# Reviewing minibinder substitutions against a Bacteroidota Por sorting domain protein

An exposed β-sheet poses a mixed chemical problem. At this site, aromatic rings lie among charged side chains and backbone groups, so a binder has to cover the nonpolar surface without leaving polar groups buried and unpaired. The target was a Bacteroidota protein containing a Por secretion system C-terminal sorting domain, and the binder was a 67-residue minibinder.

Target sequence: MKTFIFATAIAMMLSISLQASTGGKTGTMKAKVHIFQTNTESVDVYVAKIPGQLVKVTICSASGTPLMKTRIKKQGSRYLRYHLNGLPAGSYDVLVEQNGEVISEMKIQK

Starting binder sequence: QSPFQKVNISDEEIRELLRKRAPEYADSARGIETERADDRLFVAFLDAKGQKNALIFNAKTGELLIQ

A model of the two together, with the target as the first chain:
């Protein structure tokens, strides 16, 4: 059994859509991302975007090896909490990608 | 499973919070969405430039934590 099995990603699936104003370029609109570490055993990611835009959240080792990955597409906003309990102490990177580009990034310590 | 419950706060209450804590968005914010996790209140909206934005407030005090 692999020791890096999923830290539990708790996904909030609350989709309350207030009408989005059409600004014309919804497919290219940049998601707003907040990454914060509540304690040494978890990291939180909040993504605010237009429903249907694909955003990927990846937790990487210090060497860049992807360890945990979550795709968010249908939701407008989503709160994710990653539990790091199964990972060794050390440095990790949280990467958030949209349209193949890293739009937010944070180094965290466990 | 969702560990958090969406807080049903009216748009007017959010605009008042924005007027106090982030006045640059108060009149222009559209499509306001709110969500609460622990002591954090997340407020997402389209700003005056038509871009998606989100602020984090202390849910107990209303202080702006992250912009």
């Amino acid at each position: 059994m692999k020791t890096f099995i999923f830290a539990t990603a708790i996904a909030m699936m609350l989709s309350i859509s207030l009408q989005a104003s059409t600004g014309g370029k919804t497919g290219t609109m940049k998601a707003k991302v907040h990454i914060f570490q509540t304690n040494t055993e978890s990291v939180d990611v909040y993504v605010a975007k237009i429903p249907g835009q694909l955003v990927k959240v990846t937790i990487c080792s210090a060497s860049g090896t992807p360890l945990m990955k979550t795709r968010i597409k249908k939701q407008g906003s989503r709160y994710l909490r990653y539990h790091l309990n199964g990972l060794p102490a050390g440095s990790y990177d949280v990467l958030v990608e949209q349209n193949g580009e890293v739009i937010s990034e944070m180094k965290i310590q466990k | 499973q969702s560990p958090f419950q969406k807080v049903n706060i009216s748009d007017e209450e959010i605009r008042e919070l924005l007027r106090k804590r982030a006045p640059e968005y108060a009149d222009s914010a559209r499509g306001i969405e709110t969500e609460r996790a622990d002591d954090r209140l997340f407020v997402a909206f389209l700003d005056a430039k038509g871009q998606k934005n989100a602020l984090i407030f202390n849910a107990k005090t209303g202080e702006l934590l992250i912009q």

All structures and binding changes described here were predicted by computation, not observed in experiments. Each trial altered the running best, initially the starting design, and was ranked against it.

## Trial 1: Q5M

Binder Gln5, in the N-terminal loop, had no consistent contact with the target. Methionine ranked worse and was not kept. The variant could not be placed reliably on the target, so no contacts explained the predicted loss.

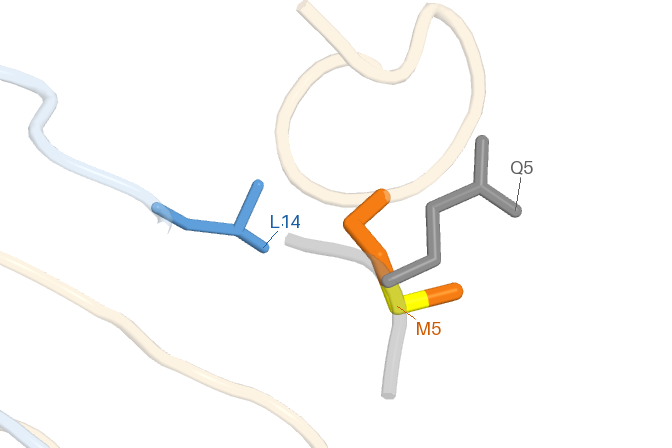
Q5M overlaid on the earlier pose near target Leu14, with the old side chain gray, the new one orange and the target blue. These views use one predicted model apiece and draw its polar contacts as dashes; a bond that most other predictions lack is treated as absent in the text.

## Trial 2: R30K

Binder Arg30 sat in a loop and only grazed target Ser21. The predicted effect of lysine was negative, and arginine stayed. Although the charge was conserved, the binding geometry became uncertain, which so marginal a contact did little to explain.

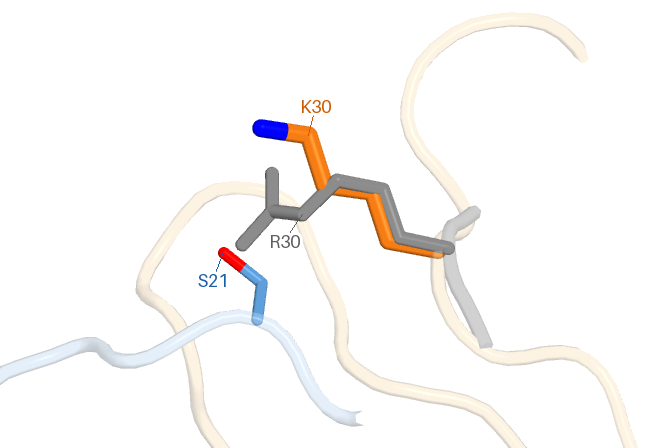
R30K overlaid on the earlier pose beside target Ser21.

## Trial 3: K6I

Lys6, in the binder's N-terminal loop, had no regular partner on the target. Isoleucine brought a large predicted loss and was dropped. No dependable complex emerged. A nonpolar, β-branched side chain may have suited this loop less well than a flexible, charged one.

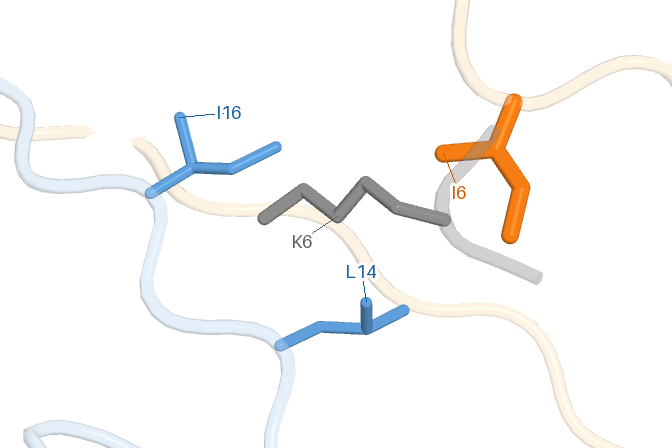
K6I on the earlier pose, with target Leu14 and Ile16.

## Trial 4: E35Y

Glu35, on the binder's first strand, lightly brushed target Tyr46 and Tyr79. The tyrosine variant ranked far worse, leaving the running best unchanged. Its placement was unresolved, but the ring may have been too bulky. Nearby aromatic residues were evidently no guarantee that another would fit.

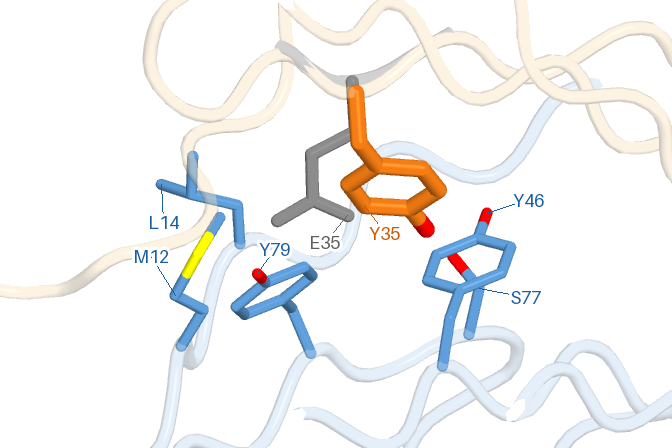
E35Y on the earlier pose, with target residues including Tyr46, Ser77 and Tyr79.

## Trial 5: F4P

Binder Phe4 rested against target Tyr79 from the N-terminal loop. Proline produced a large predicted gain and entered the running best.

Pro4 still packed against target Tyr79, but the binder shifted. Its Gln1 now hydrogen-bonded to target Thr38 and lay against target Arg81, while its Ser2 formed a backbone hydrogen bond with that arginine. Binder Ile56 lost contact with target Phe36. Proline restricts backbone rotation, so it plausibly held the terminus where these neighbors could reach the target.

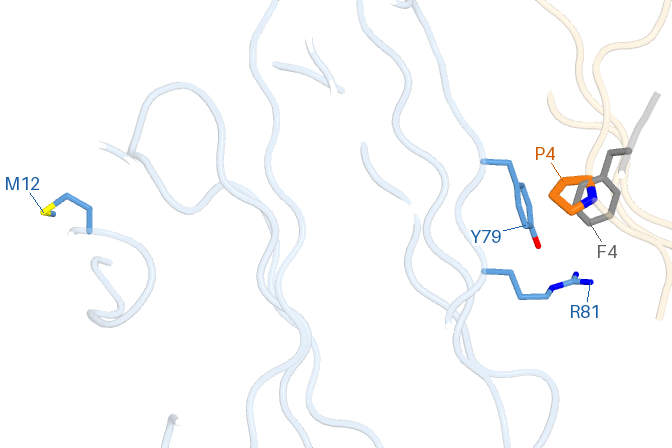
F4P with target Met12, Tyr79 and Arg81.

## Trial 6: F42Y

Phe42, on the binder's second strand, nestled among target Phe36, Tyr46 and Tyr79. With tyrosine, the modelled interface deteriorated sharply, and the substitution was rejected. The new ring touched both target tyrosines but no longer Phe36. Its added hydroxyl probably demanded room, or a hydrogen-bond partner, that this aromatic patch did not offer.

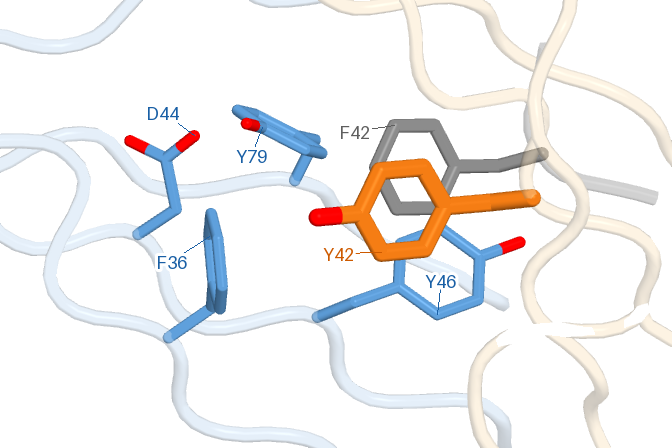
F42Y among target Phe36, Asp44, Tyr46 and Tyr79.

## Trial 7: A37V and F42L

Ala37, on the binder's first strand, touched target Tyr79, while binder Phe42 contacted target Phe36, Tyr46 and Tyr79. The double substitution ranked better, and both changes were carried forward.

Val37 kept the contact with target Tyr79, and Leu42 met both tyrosines. In a shifted pose, binder Ile56 reached target Phe36 and Tyr46, and binder Ile66 also reached Phe36. The hydrogen bonds from binder Gln1 and Ser2 disappeared, as did the packing of binder Ala44 against target Tyr46. A smaller residue at position 42 may have let the isoleucines settle onto the aromatic patch, although neither substitution could be credited alone.

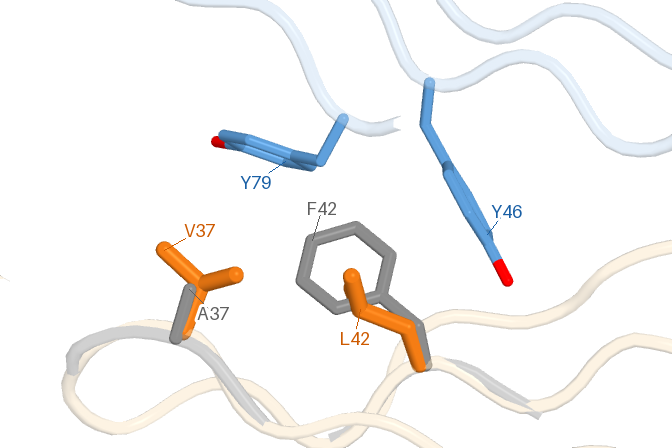
A37V and F42L near target Tyr46 and Tyr79, with the old binder superposed on the new pose.

## Trial 8: P4D and D38E

Binder Pro4 lay against target Tyr79, and binder Asp38, in the loop after the first strand, formed a salt bridge with target Arg81. The predicted effect was strongly negative, and neither substitution was retained. The complex was too uncertain to interpret. Losing proline's rigidity or lengthening the acidic side chain could each have been responsible.

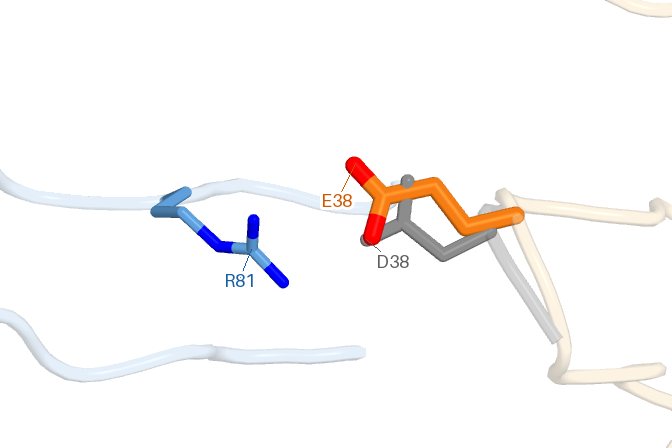
D38E on the earlier pose beside target Arg81.

## Trial 9: A54E

Ala54, on the binder's third strand, packed against target Lys32 and Tyr46 and made a backbone hydrogen bond to target His34. A large predicted loss followed with glutamate, so alanine remained. There was no reliable pose to inspect. A long, charged side chain probably could not fit where the chains approached so closely, even with a lysine nearby.

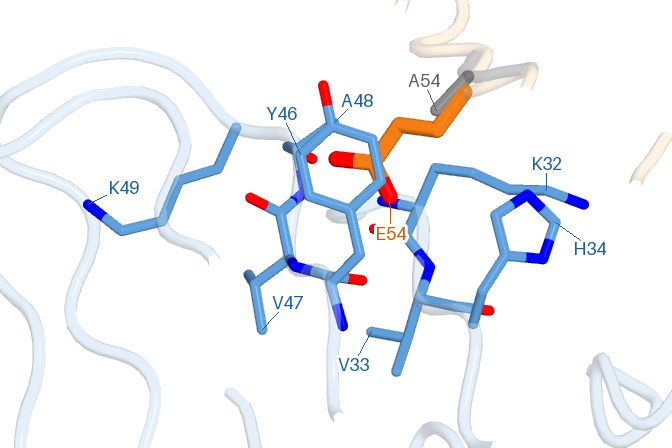
A54E on the earlier pose, with target residues including Lys32, His34 and Tyr46.

## Trial 10: R40K and K52D

Arg40, on the binder's second strand, had several target partners: it touched Phe36, formed a salt bridge with Asp44, hydrogen-bonded to Tyr79 and sat near the like-charged Arg81. Lys52, on the binder's third strand, leaned on target Ala48 and Lys49.

The pair ranked far worse and was set aside. No trustworthy arrangement was found. Aspartate is short, costly to desolvate and unfavorable in strands, so it may have failed to replace lysine's packing, but the trial did not separate the two substitutions.

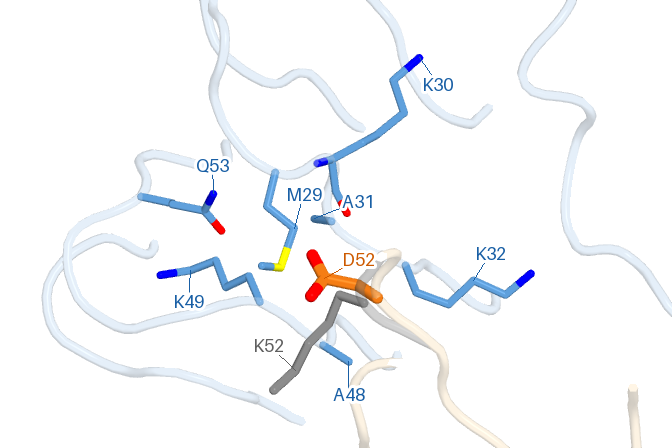
K52D on the earlier pose, with target residues including Met29, Ala48 and Lys49.

## Trial 11: L42G

Binder Leu42 contacted target Tyr46 and Tyr79 from the second strand. The modelled interface improved with glycine, making this variant the running best.

The binder moved, and Gly42 made a backbone hydrogen bond to target Tyr46. Binder Glu33 gained contact with target Gly76, while binder Glu35 met target Arg78 and hydrogen-bonded to the backbone of target Tyr79. Removing a hydrophobic side chain usually sacrifices packing, but here it seemingly allowed a closer approach. That reading also fitted the earlier tyrosine and leucine results at this position.

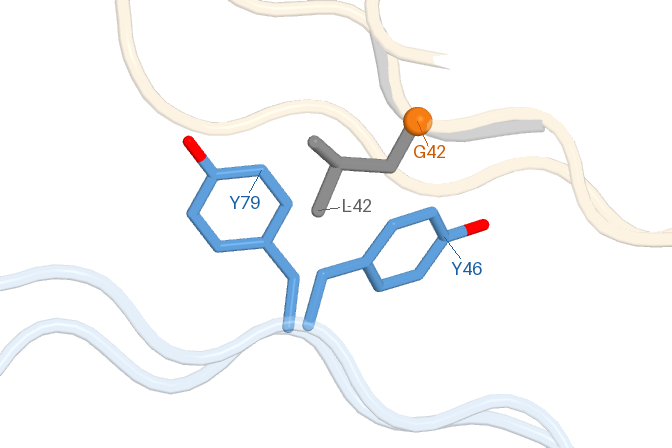
L42G beside target Tyr46 and Tyr79, with the old binder superposed on the new pose.

## Trial 12: D38Q

The binder's loop residue Asp38 was still paired with target Arg81. Glutamine caused a large predicted loss and was not adopted. Gln38 found no lasting partner, and the pose shifted, separating binder Glu33 from target Gly76 and binder Leu46 from target Met29. The salt bridge had probably anchored the binder's orientation in a way that a neutral amide could not.

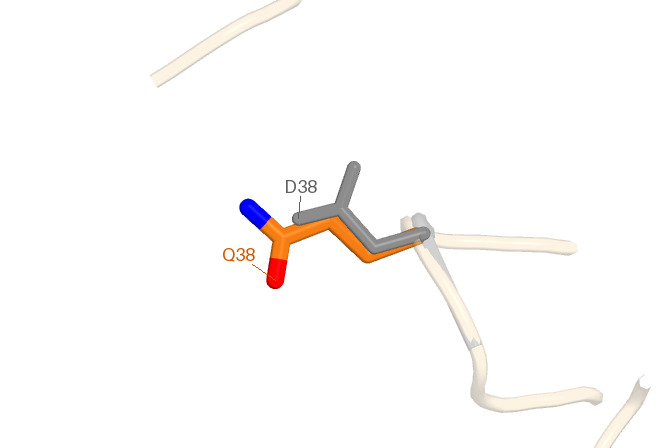
D38Q with the old binder superposed on the new pose and no target residue near enough to draw.

## Trial 13: K52P

Binder Lys52 lay along target Ala48 and Lys49 from the third strand. The predicted effect of proline was positive, and it joined the running best.

Pro52 kept both contacts and added target Lys30. As the pose adjusted, binder Gln51 met target Met29, binder Pro4 reached target Arg81, and binder Glu33 hydrogen-bonded to the backbone of target Gly76. Binder Glu35, Val37 and Arg40 each gave up some packing. Proline often disrupts strands, but its compact, neutral ring may have suited these lysine-rich target loops, offering nonpolar surface that aspartate lacked without lysine's positive charge.

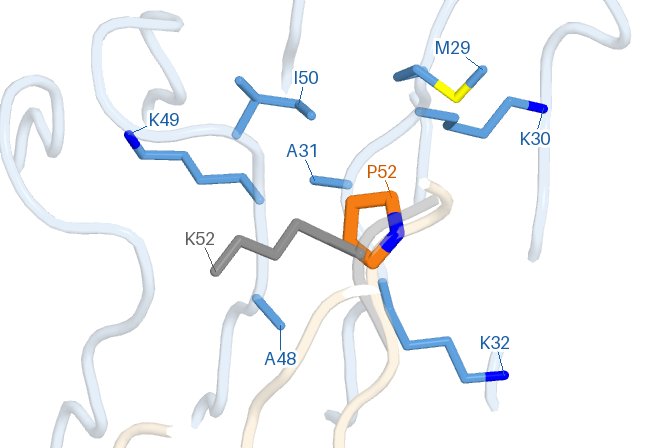
K52P near target Lys30, Ala48 and Lys49, with the old binder superposed on the new pose.

## Trial 14: Q67K

Gln67, at the binder's C-terminus, made only glancing contact with target Lys32 and His34. Lysine ranked about the same and was not carried forward. It skimmed the same residues, probably too loosely for its charge to matter.

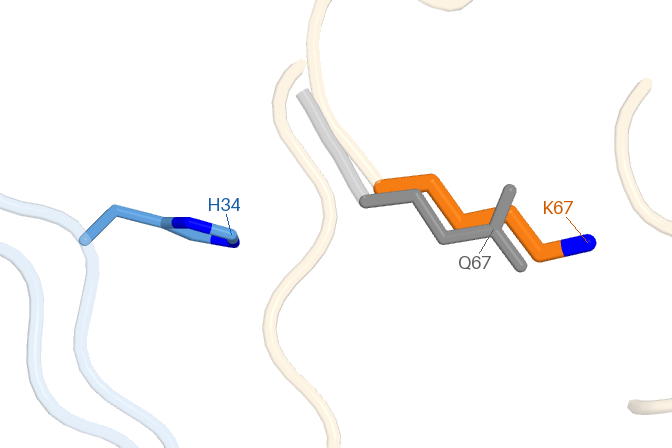
Q67K beside target His34.

## Trial 15: R40Y

Binder Arg40 held its salt bridge to target Asp44 and its hydrogen bond to target Tyr79, close to the positive charge of target Arg81. Tyrosine had an essentially neutral predicted effect, and the running best stood.

Tyr40 packed against target Thr38 and Tyr79. Binder Val37 replaced Pro4 against target Arg81, binder Pro52 reached target Ile50, and binder Glu33 lost its hydrogen bond to target Gly76. New packing and relief from repulsion may have offset the lost polar interactions.

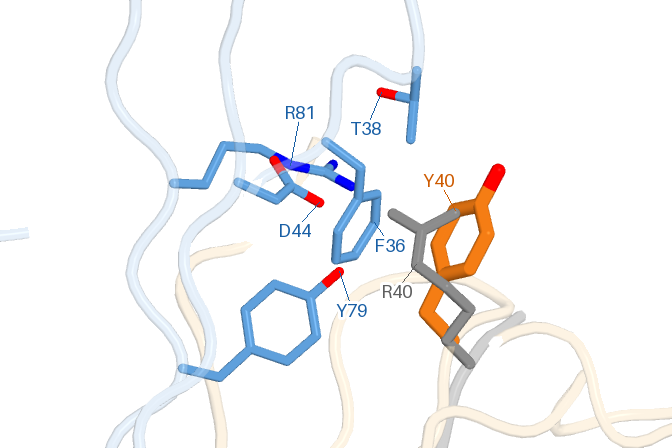
R40Y among target Phe36, Thr38, Asp44, Tyr79 and Arg81.

## Trial 16: R40L

Leucine next replaced binder Arg40, the partner of target Asp44 and Tyr79. The modelled interface neither improved nor deteriorated appreciably, so arginine stayed. Leu40 rested on target Phe36, and binder Pro52 again touched target Ile50. Hydrophobic contact apparently served about as well as arginine's mixture of attraction and repulsion.

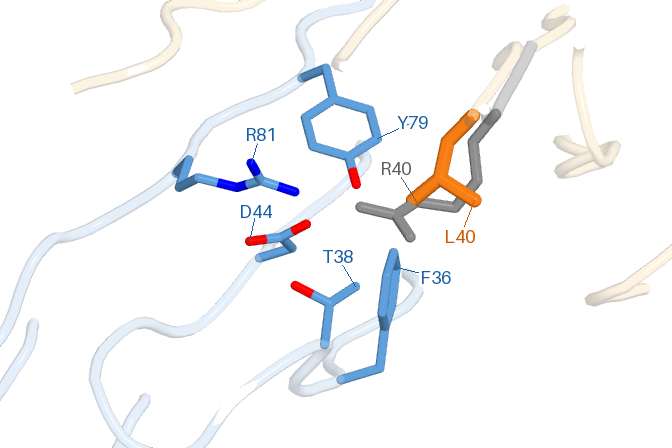
R40L with target Phe36, Thr38, Asp44, Tyr79 and Arg81.

## Trial 17: Q67S

The binder's terminal Gln67 lay just within reach of target Lys32 and His34. Serine gave no clear predicted gain or loss and was not kept. It brushed only His34, and binder Glu33 lost its hydrogen bond to target Gly76. As with lysine, the result suggested that this side chain contributed little.

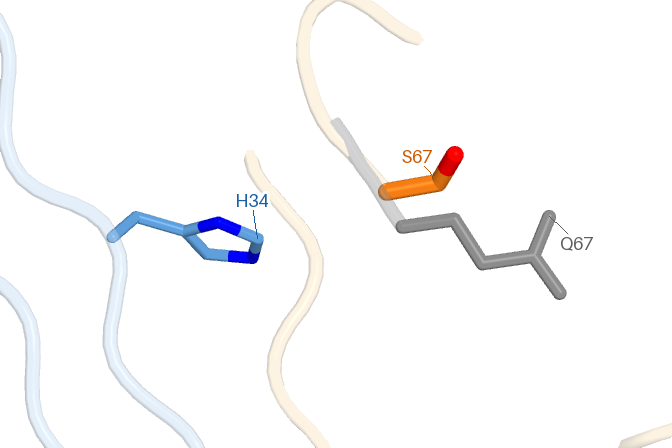
Q67S next to target His34.

## Trial 18: R40E

This substitution reversed the charge of binder Arg40, which bonded to target Asp44 and Tyr79 near target Arg81. The ranking hardly moved, and arginine was retained.

Glu40 formed a salt bridge with target Arg81 and touched target Thr38 and Tyr79, but now faced the like charge of Asp44. Packing elsewhere changed as it had with tyrosine, and binder Lys6 and Glu33 lost hydrogen bonds to the target backbone at Ser77 and Gly76, respectively. With opposite target charges nearby, either charge at position 40 probably paid for its attraction with a repulsion.

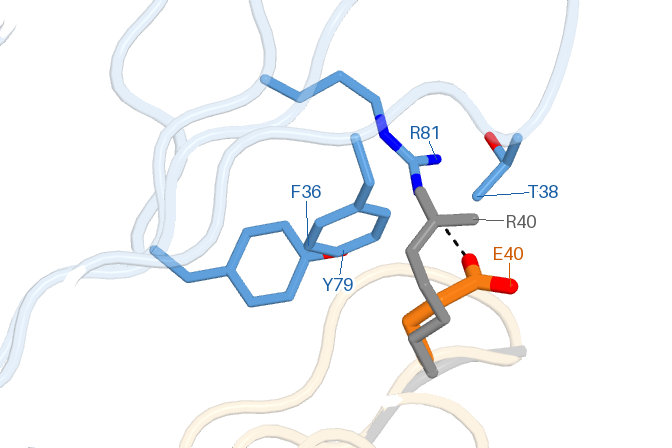
R40E near target Phe36, Thr38, Tyr79 and Arg81, with the old binder superposed on the new pose.

## Trial 19: E33D

Glu33, on the binder's first strand, packed against target Gly76 and Ser77, hydrogen-bonding to both backbones and to the serine side chain. The predicted effect of aspartate was about neutral, so the running best was unchanged. The shorter Asp33 kept only a hydrogen bond to Ser77. The other contacts may have added little because water competes for such polar groups.

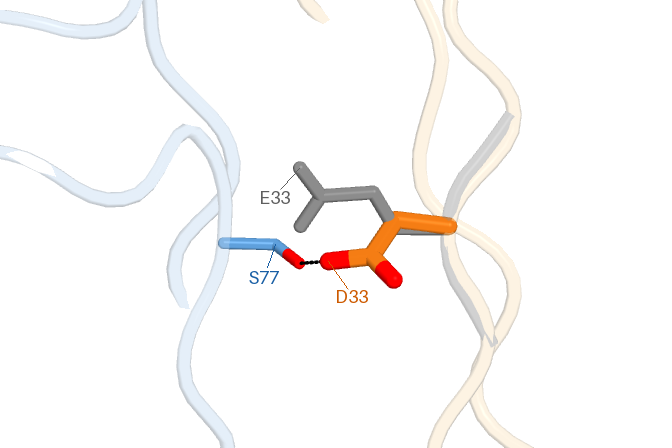
E33D beside target Ser77, with the old binder superposed on the new pose.

## The design with F4P, A37V, F42G and K52P

The overall best design came from trial 13 and ranked far better than the start. Its predicted interface was modelled with confidence.

Final binder sequence: QSPPQKVNISDEEIRELLRKRAPEYADSARGIETERVDDRLGVAFLDAKGQPNALIFNAKTGELLIQ

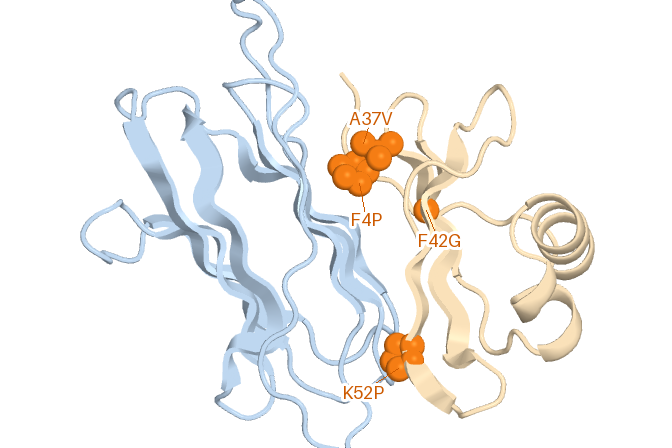
The whole final complex, with the target pale blue, the binder pale orange and side chains that differ from the start as orange spheres.

## What this target wants from a binder

The predictions favored compact residues against the target's aromatic patch of Phe36, Tyr46 and Tyr79. Binder Gly42, Val43 and Ala44 made backbone hydrogen bonds to target Tyr46, while binder Val37, Ala54, Ile56 and Ile66 supplied aliphatic packing. Proline was favored at binder position 4, against target Tyr79 and Arg81, and at position 52, against the lysine-rich loops.

Among polar contacts, the clearest preference was for binder Asp38 opposite target Arg81. Binder Lys6 and Glu35, which ended up hydrogen-bonded to target Ser77 and Tyr79, respectively, also appeared worth keeping. Binder positions 40 and 67 tolerated varied chemistry, and position 33 accepted either acid.

The predictions argued against tyrosine at binder positions 35 and 42, glutamate at 54, isoleucine at 6 and a neutral amide at 38, and less strongly against Q5M and R30K. Overall, they favored small side chains where the two sheets met, rigid residues on the flanks and a preserved salt bridge to target Arg81.